# Side-chain substitutions in a minibinder against a DUF2507 protein

The target is a DUF2507 domain-containing protein from Bacilli.

Target sequence: MDKHIIDSPTRLGYEIIRDHVLPNILGKHEDDILYWAGKEVARKFPIFSIDELPAFFAEAGWGLLTSGKISKDEAIFLLHVEDRTLIENRSYQLEAGFIAEQFQKLNGYLTECYGEKVLKENQIRFQVKWDLKTTI

Starting minibinder sequence: GGGSDDEEAALESNQSLAAIQAALLLVKADGDYDENSPDARRVLEFIKKVAPSLSPENKEQAMSLARELEGESNPNTAKVFKKALKIVEDA

Structure prediction before any mutation:
Amino acid sequence: MDKHIIDSPTRLGYEIIRDHVLPNILGKHEDDILYWAGKEVARKFPIFSIDELPAFFAEAGWGLLTSGKISKDEAIFLLHVEDRTLIENRSYQLEAGFIAEQFQKLNGYLTECYGEKVLKENQIRFQVKWDLKTTI
Amino acid sequence: GGGSDDEEAALESNQSLAAIQAALLLVKADGDYDENSPDARRVLEFIKKVAPSLSPENKEQAMSLARELEGESNPNTAKVFKKALKIVEDA
């Protein structure tokens, strides 16, 4: 009998932890803590190229991530959240921290990521910026 | 005191404790070795902002964790925890 019979988490199970357990524990501090936690997740689950981000997001159940504009010191990503009335209430700083840390590791510059909720489009717009004058 | 005001204060203190403990543990896991790094500075500023909302009991728990992590860390990271300990103590 194989002990690795593992049920995938249900969507409800993920939502319970992400939208109810964590916010109840952290309160108004959720954004800050999730941002730093996202950076730690990136260290535990490193990618080796930025073009791997959409596949990781899909595998993690974080949603459909597409690339937008990319420049010398900035990148835009759009996260599509298909059927969630919770976009307004869920913090996406976990994903923002994850993206920031992956960029910083891969390009070597001090990097931050800001997630803006675009409620009319059911999207989160991630703006990734790195400082070309500050190496890590 | 009475009623819902006491419950709100206790909830805020518990949430603040959880956030400070999470921040400390994330510094430990992050491997941030320099107290002057941008992330270390932001964490210390966060703790300074949040610590005043701790009850006396929760303040002791936050200090205990900071002291434990200081003792478990390399010298550079230990400095971050030593600063965090003093911030909570002074709050």
């Amino acid at each position: 009998m194989d002990k690795h019979i593992i049920d995938s988490p249900t969507r409800l199970g993920y939502e319970i932890i992400r939208d109810h357990v964590l916010p109840n524990i952290l309160g108004k501090h959720e954004d800050d803590i999730l941002y730093w936690a996202g950076k730690e997740v990136a260290r535990k689950f490193p990618i080796f190229s930025i073009d791997e981000l959409p596949a990781f997001f899909a595998e993690a159940g974080w949603g459909l991530l597409t690339s937008g504009k990319i420049s010398k010191d900035e990148a835009i990503f759009l996260l599509h959240v298909e059927d969630r009335t919770l976009i307004e209430n869920r913090s996406y700083q976990l994903e923002a921290g994850f993206i920031a840390e992956q960029f910083q590791k891969l390009n070597g510059y001090l990097t931050e990521c800001y997630g803006e909720k675009v409620l009319k489009e059911n999207q989160i717009r991630f703006q990734v910026k790195w400082d070309l004058k500050t190496t890590i | 005191g009475g009623g819902s005001d006491d419950e709100e204060a206790a909830l805020e203190s518990n949430q603040s404790l959880a956030a400070i403990q999470a921040a400390l543990l994330l510094v430990k896991a992050d491997g941030d070795y320099d107290e002057n790094s941008p992330d270390a500075r932001r964490v210390l500023e966060f703790i300074k902002k949040v610590a005043p909302s701790l009850s006396p009991e929760n303040k002791e728990q936050a200090m205990s964790l900071a002291r434990e992590l200081e003792g478990e860390s390399n010298p550079n990271t230990a400095k971050v925890f030593k600063k965090a300990l003093k911030i909570v103590e002074d709050a």

Every structure and outcome described here is a prediction, and none rests on a binding measurement.

## The charged patch around target K39, E40 and E112

Round 1 substitutes D to T at position 39, in the binder's second helix. The aspartate forms a salt bridge with target K39 but lies near the like charge of target E112. The variant ranks worse than the starting design, which remains the current lead. It cannot be placed reliably on the target, so loss of the salt bridge is only a possible cause.

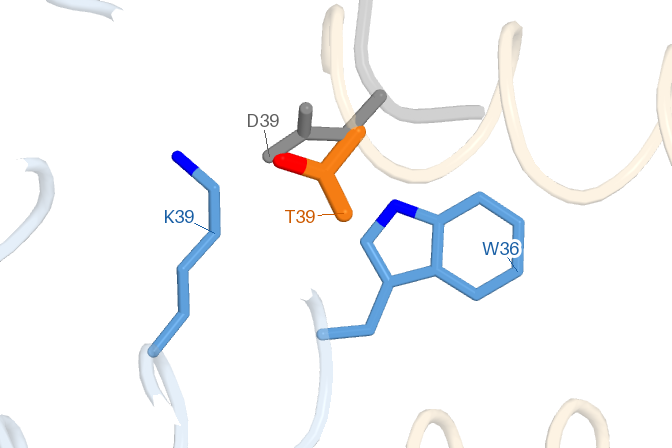
D to T at position 39, with the old side chain in gray, the new one in orange, and target W36 and K39 in blue. These views use one predicted model apiece and draw its polar contacts as dashes; the discussion ignores those that don't recur across predictions.

Round 2 combines A to E at position 29, in the first helix, with V to I at position 43, in the second. The alanine rests against target E40 and the valine against target W36. This design is a better predicted binder and becomes the current lead. Binder E29 gains a salt bridge to target K44 despite the nearby E40, I43 keeps the tryptophan contact, and binder D39 now packs against target K39. The ion pair, the larger hydrophobic side chain or both could be responsible.

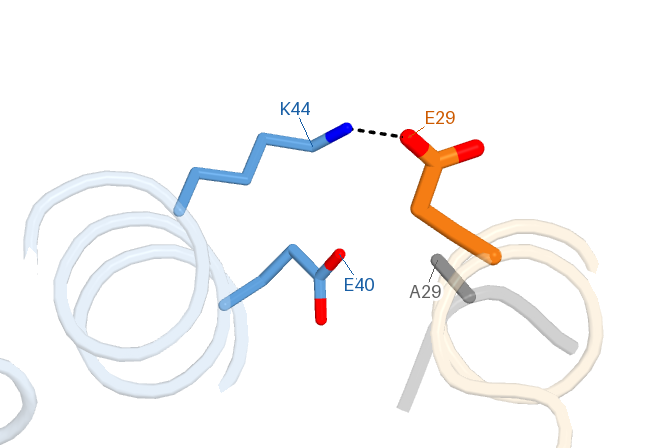
A to E at position 29, beside target E40 and K44.

Round 3 pairs D to N at position 30 with R to Q at position 42. Each old residue has a salt bridge and a like-charged neighbour: binder D30 pairs with target R43 near E40, and binder R42 with target E112 near K39. The result ranks better, and both substitutions are carried forward. Binder N30 only grazes target E40 and R43, while Q42 hydrogen-bonds to target E112. Neutral amides may suit this surface of mixed charge by avoiding repulsion, although their contributions cannot be separated.

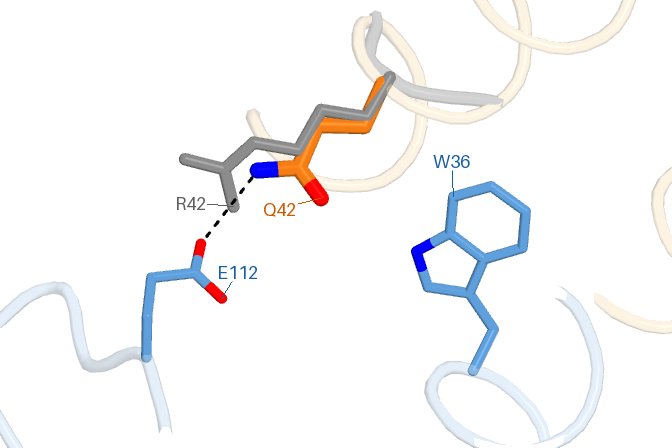
R to Q at position 42, with target W36 and E112.

## The first helix opposite target I25 to H29

In round 4 the substitution is S to A at position 16, where the serine hydrogen-bonds to target H29. Predicted binding is about the same, and the current lead keeps its serine. Alanine scarcely reaches the histidine, which suggests that the hydrogen bond is dispensable. Elsewhere, a salt bridge forms between binder K49 and target D32, while that between binder E29 and target K44 disappears.

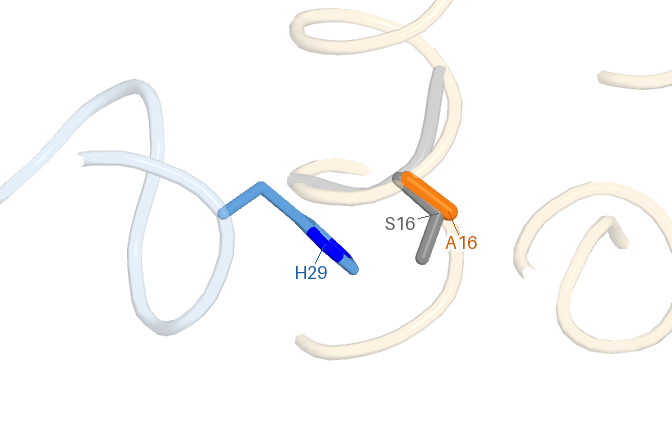
S to A at position 16, next to target H29.

Round 5 introduces A to L at position 18, whose alanine makes only glancing contact with target I25 and L26. The variant is predicted to bind far worse and is dropped. Leucine does pack against target I25, so the contacts leave the loss unexplained; its bulk may be hard to accommodate.

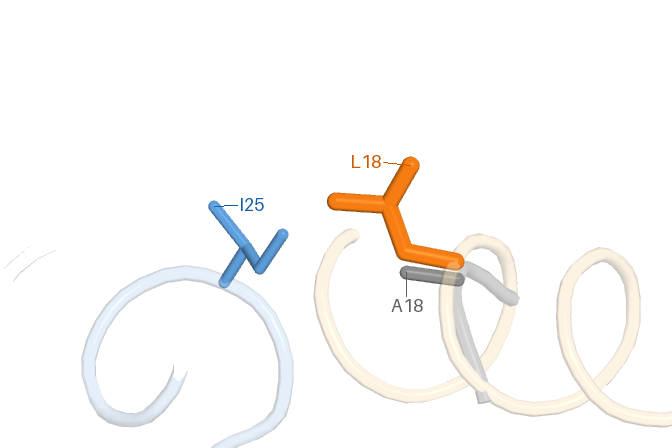
A to L at position 18, beside target I25.

## The target helix from W36 to K44

Round 6 returns to D to T at position 39, now in a binder carrying E29, N30, Q42 and I43. Here the aspartate packs and pairs with target K39, close to the negative charges of target E101 and E112. This time the substitution ranks better and joins the current lead. Threonine lies against target W36, and new hydrogen bonds link binder Q42 to that tryptophan and binder N30 and Y33 to target E40. One reading of the contrast with round 1 is that binder R42 had offset the aspartate's charge, making a neutral residue preferable only once the arginine is gone.

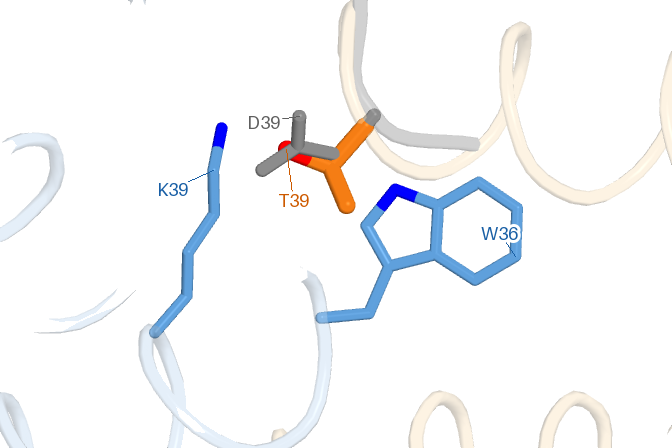
D to T at position 39, shown with target W36 and K39.

Round 7 restores two starting residues through E to A at position 29 and N to D at position 30. The glutamate forms a salt bridge with target K44, and the asparagine a hydrogen bond with target E40. Together the substitutions give a far poorer predicted binder, and neither is kept. Binder A29 touches target E40, and D30 regains its salt bridge to target R43, but binder Y33 loses its hydrogen bond. The cost plausibly comes from giving up the K44 pairing while placing a carboxylate at position 30, beside target E40.

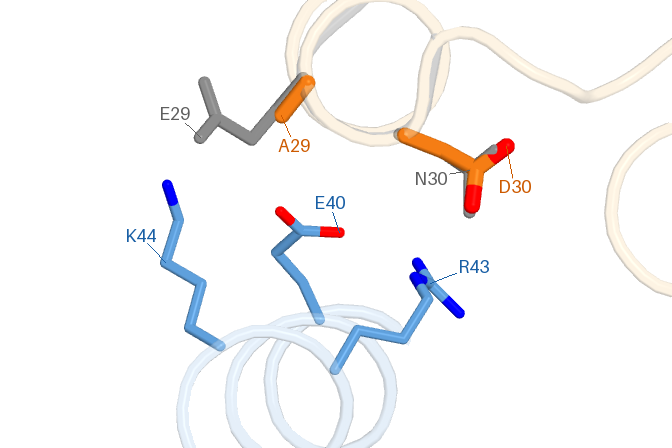
N to D at position 30 and E to A at position 29, facing target E40, R43 and K44.

Round 8 makes a single reversion, I to V at position 43, where the isoleucine contacts target W36. The design ranks far worse, so isoleucine stays. Valine still touches the tryptophan, as binder A23 now does, but the bond from binder Y33 to target E40 is lost. One extra carbon apparently matters here, perhaps because it fills the space beside the indole ring more completely.

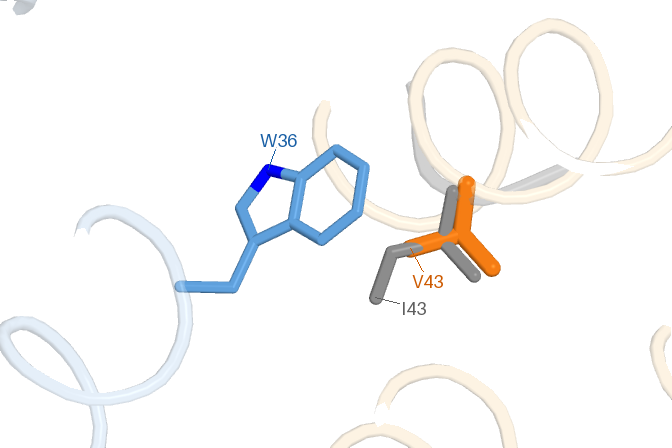
I to V at position 43, against target W36.

## The surface around target G27, H29 and I33

Round 9 substitutes F to A at position 46, in the second helix. The phenylalanine spans target H29, D32, I33 and W36. The variant is predicted to bind far worse and is set aside. No dependable model of its complex emerges, but a methyl group would be expected to leave most of that surface uncovered.

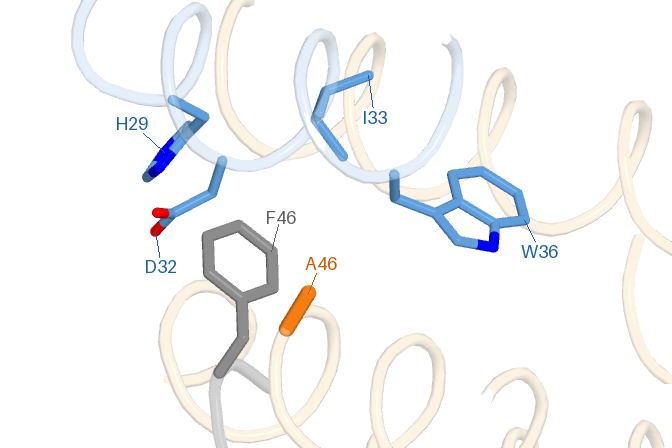
F to A at position 46, among target H29, D32, I33 and W36.

Round 10 moves to the first helix with Q to W at position 15. The glutamine hydrogen-bonds to the backbone of target N24 and lies against L26 and G27. This is a much poorer predicted binder than the current lead. Its placement is uncertain, though a rigid indole probably cannot reproduce the amide's close approach to the target backbone.

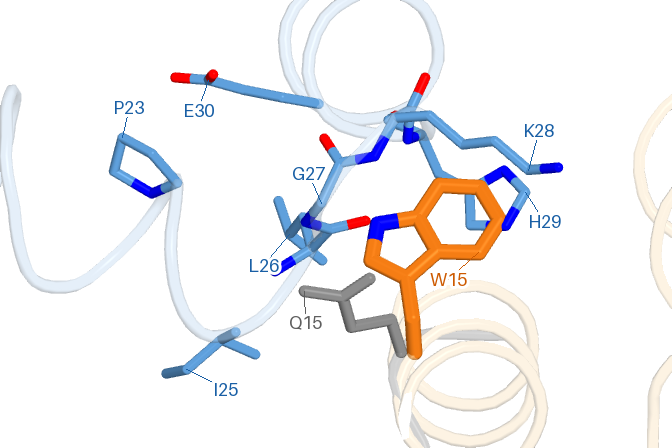
Q to W at position 15, overlaid on the earlier design's pose, near target I25, L26, G27 and K28.

In round 11, A to V at position 19 replaces a methyl group that sits against target H29 and I33. The variant ranks far worse and is discarded. Its contacts cannot be assigned with confidence; a branched side chain may hold the helix away from a surface that alanine approaches closely.

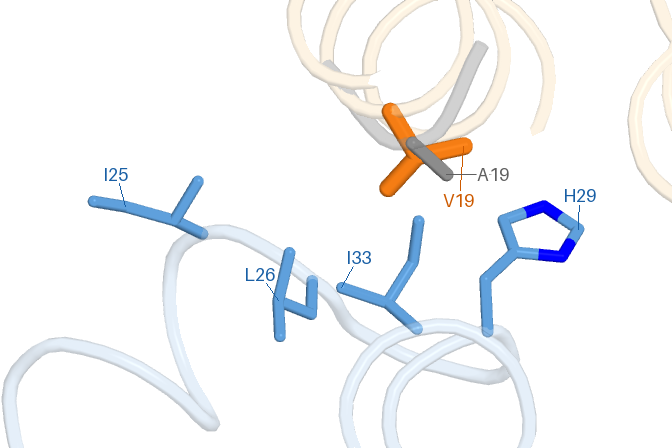
A to V at position 19, with target I25, L26, H29 and I33.

## The first helix at target H29 and at E40 and R43

Round 12 makes the substitution S to N at position 16, the hydrogen-bond partner of target H29. It ranks about level with the current lead and is not adopted. Asparagine preserves the bond, while binder E29 gains contact with target E40 and binder N30 a backbone hydrogen bond with target R43. One short polar residue seems able to stand in for another.

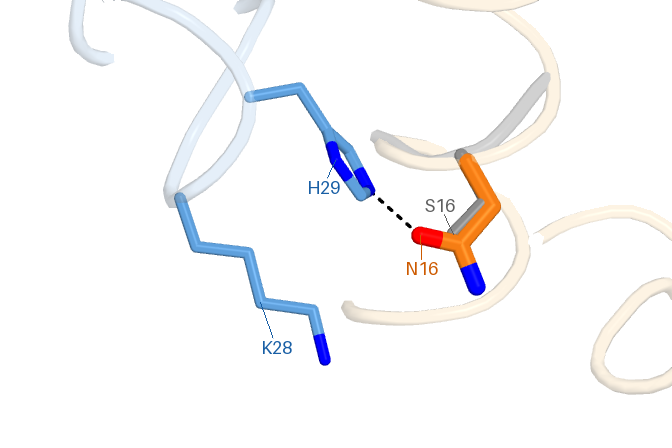
S to N at position 16, near target K28 and H29.

Round 13 tests N to S at position 30, where the asparagine both touches and hydrogen-bonds to target E40. Predicted binding is essentially unchanged, and the current lead stands. With serine, the position instead makes a backbone hydrogen bond with target R43, so one polar contact may compensate for the other.

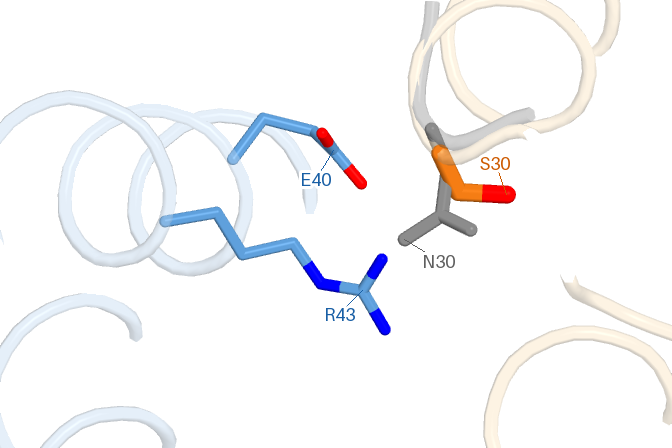
N to S at position 30, beside target E40 and R43.

Round 14 couples N to V at position 30 with I to M at position 43, whose old residues contact target E40 and W36 respectively. The combination is predicted to bind far worse and is dropped. Valine rests on target R43 without a hydrogen bond, and methionine still meets W36. However, binder T39 and Q42 no longer pack against that tryptophan, and binder Y33 loses its bond to target E40. Either the loss of polarity at position 30 or the altered shape at position 43 could be the cause.

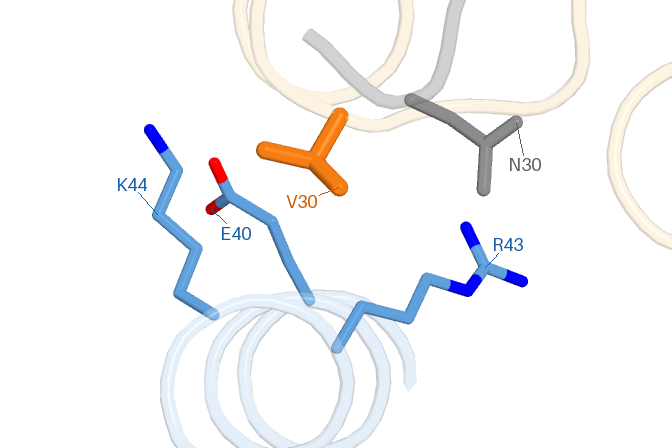
N to V at position 30, with target E40, R43 and K44.

Round 15 introduces S to Q at position 16, again replacing the hydroxyl that bonds to target H29. The result is a far poorer predicted binder, and serine is retained. Glutamine leans on the histidine without a hydrogen bond, and binder E12 loses its salt bridge to target K28. Since alanine and asparagine are both tolerated, excess length is a likelier cause than the missing hydrogen bond.

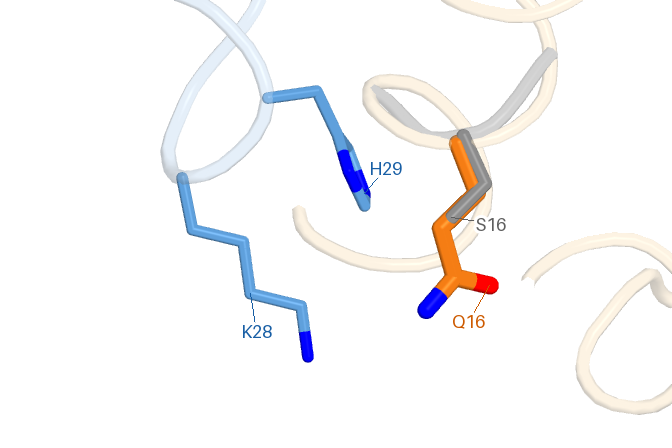
S to Q at position 16, alongside target K28 and H29.

Round 16 substitutes N to H at position 30, exchanging the amide that bonds to target E40 for an imidazole. The variant ranks better and becomes the current lead. Binder H30 hydrogen-bonds to target E40, makes a backbone hydrogen bond with R43 and packs against both. Binder E29 also touches the like-charged E40 again, and binder Y33 loses its bond there, which is evidently not essential. Histidine probably gains by combining contacts that asparagine and serine each make only in part.

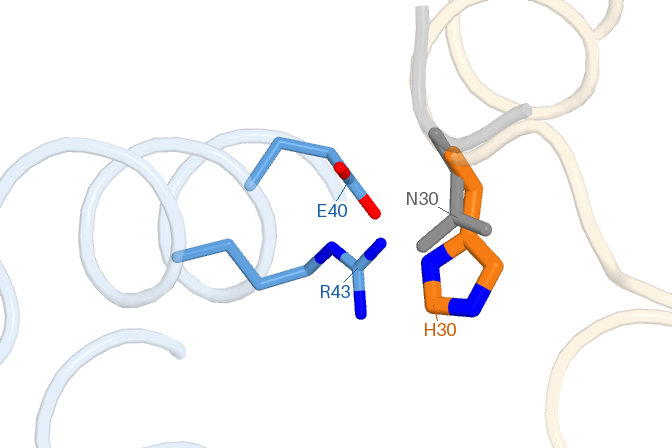
N to H at position 30, facing target E40 and R43.

## Both helices along target N24 to W36

Round 17 makes the substitution Q to M at position 15, where the glutamine bonds to the target N24 backbone and touches L26 and G27. The design is predicted to bind much worse and is not kept. Its bound position is unresolved. Methionine is close to glutamine in size but cannot donate a side-chain hydrogen bond, so this result and the tryptophan variant together point to a need for the amide.

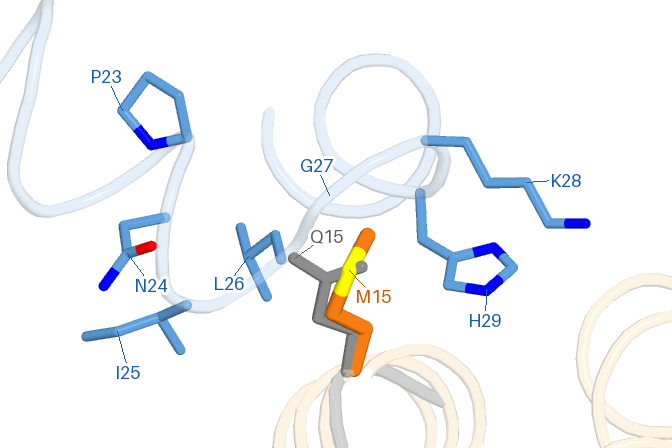
Q to M at position 15, superimposed on the earlier design's pose, with target residues P23 through H29.

Round 18 joins T to F at position 39 with F to R at position 46. The threonine touches target W36, and the original phenylalanine covers target H29, D32, I33 and W36. The pair ranks far worse than the current lead, and no trustworthy arrangement of the complex results. Crowding at position 39 and a charge on the largely nonpolar contact at position 46 are both plausible causes.

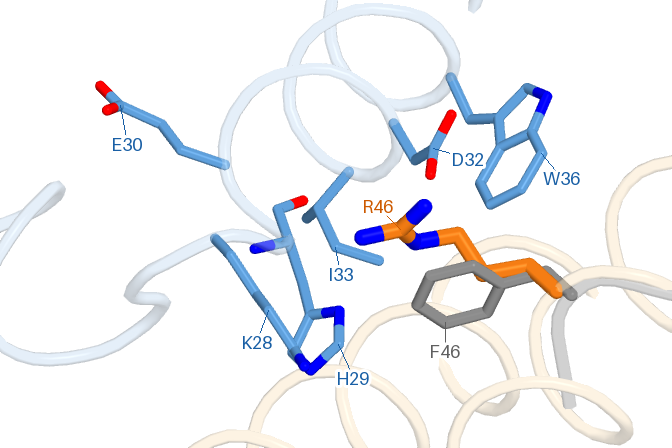
F to R at position 46, laid onto the earlier design's pose, near target H29, D32, I33 and W36.

In round 19, S to K at position 16 replaces the serine bonded to target H29. The variant is a far poorer predicted binder and is discarded. It has no reliable placement, but lysine presumably shares glutamine's problem of length, and its charge may also be repelled by target K28.

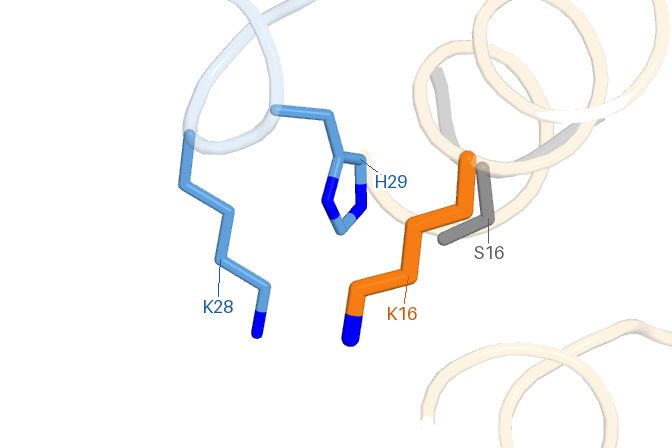
S to K at position 16, overlaid on the earlier design's pose, beside target K28 and H29.

## The interface as a whole

The best design overall is the one from round 16. It ranks far better than the starting design, has a confidently predicted interface, and differs by carrying E29, H30, T39, Q42 and I43.

Final sequence: GGGSDDEEAALESNQSLAAIQAALLLVKEHGDYDENSPTARQILEFIKKVAPSLSPENKEQAMSLARELEGESNPNTAKVFKKALKIVEDA

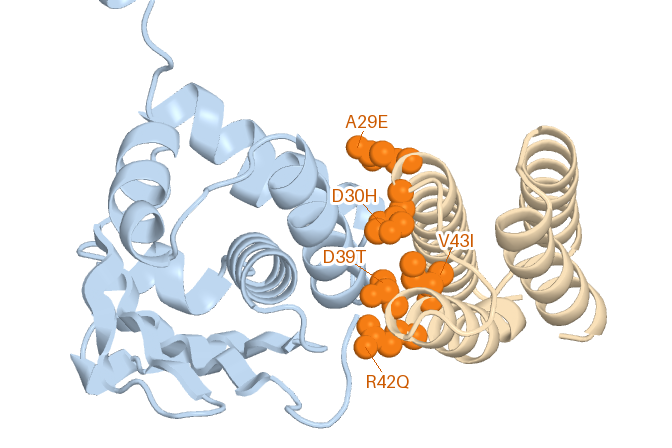
The final complex, with the target in pale blue, the binder in pale orange and the side chains that differ from the start as orange spheres.

The predictions favor a closely fitted hydrophobic centre over target I33 and W36. Binder F46 supplies a broad aromatic face, and isoleucine is preferred to valine at position 43. Binder A22, L26, P38 and V50 add packing and E12 pairs with target K28, although none of these is varied. Opposite the stretch from target N24 to H29, the favored binder has a glutamine at position 15 to bond to the backbone, alanines at positions 18 and 19, and a short residue such as serine, alanine or asparagine at position 16.

On the charged side, the predictions favor a glutamate at position 29 within reach of target K44 and a glutamine at position 42 between target W36 and E112, though each is tested only alongside another substitution. Position 30 does best with a polar, non-acidic residue, histidine above the others tried. Threonine is favored at position 39, but only after the surrounding substitutions are in place.

The changes to avoid are added bulk at binder positions 18 and 19, long side chains at 16, and loss of the amide at 15 or the ring at 46. A salt bridge alone is no reason to keep a charged residue when the target presents a like charge beside it.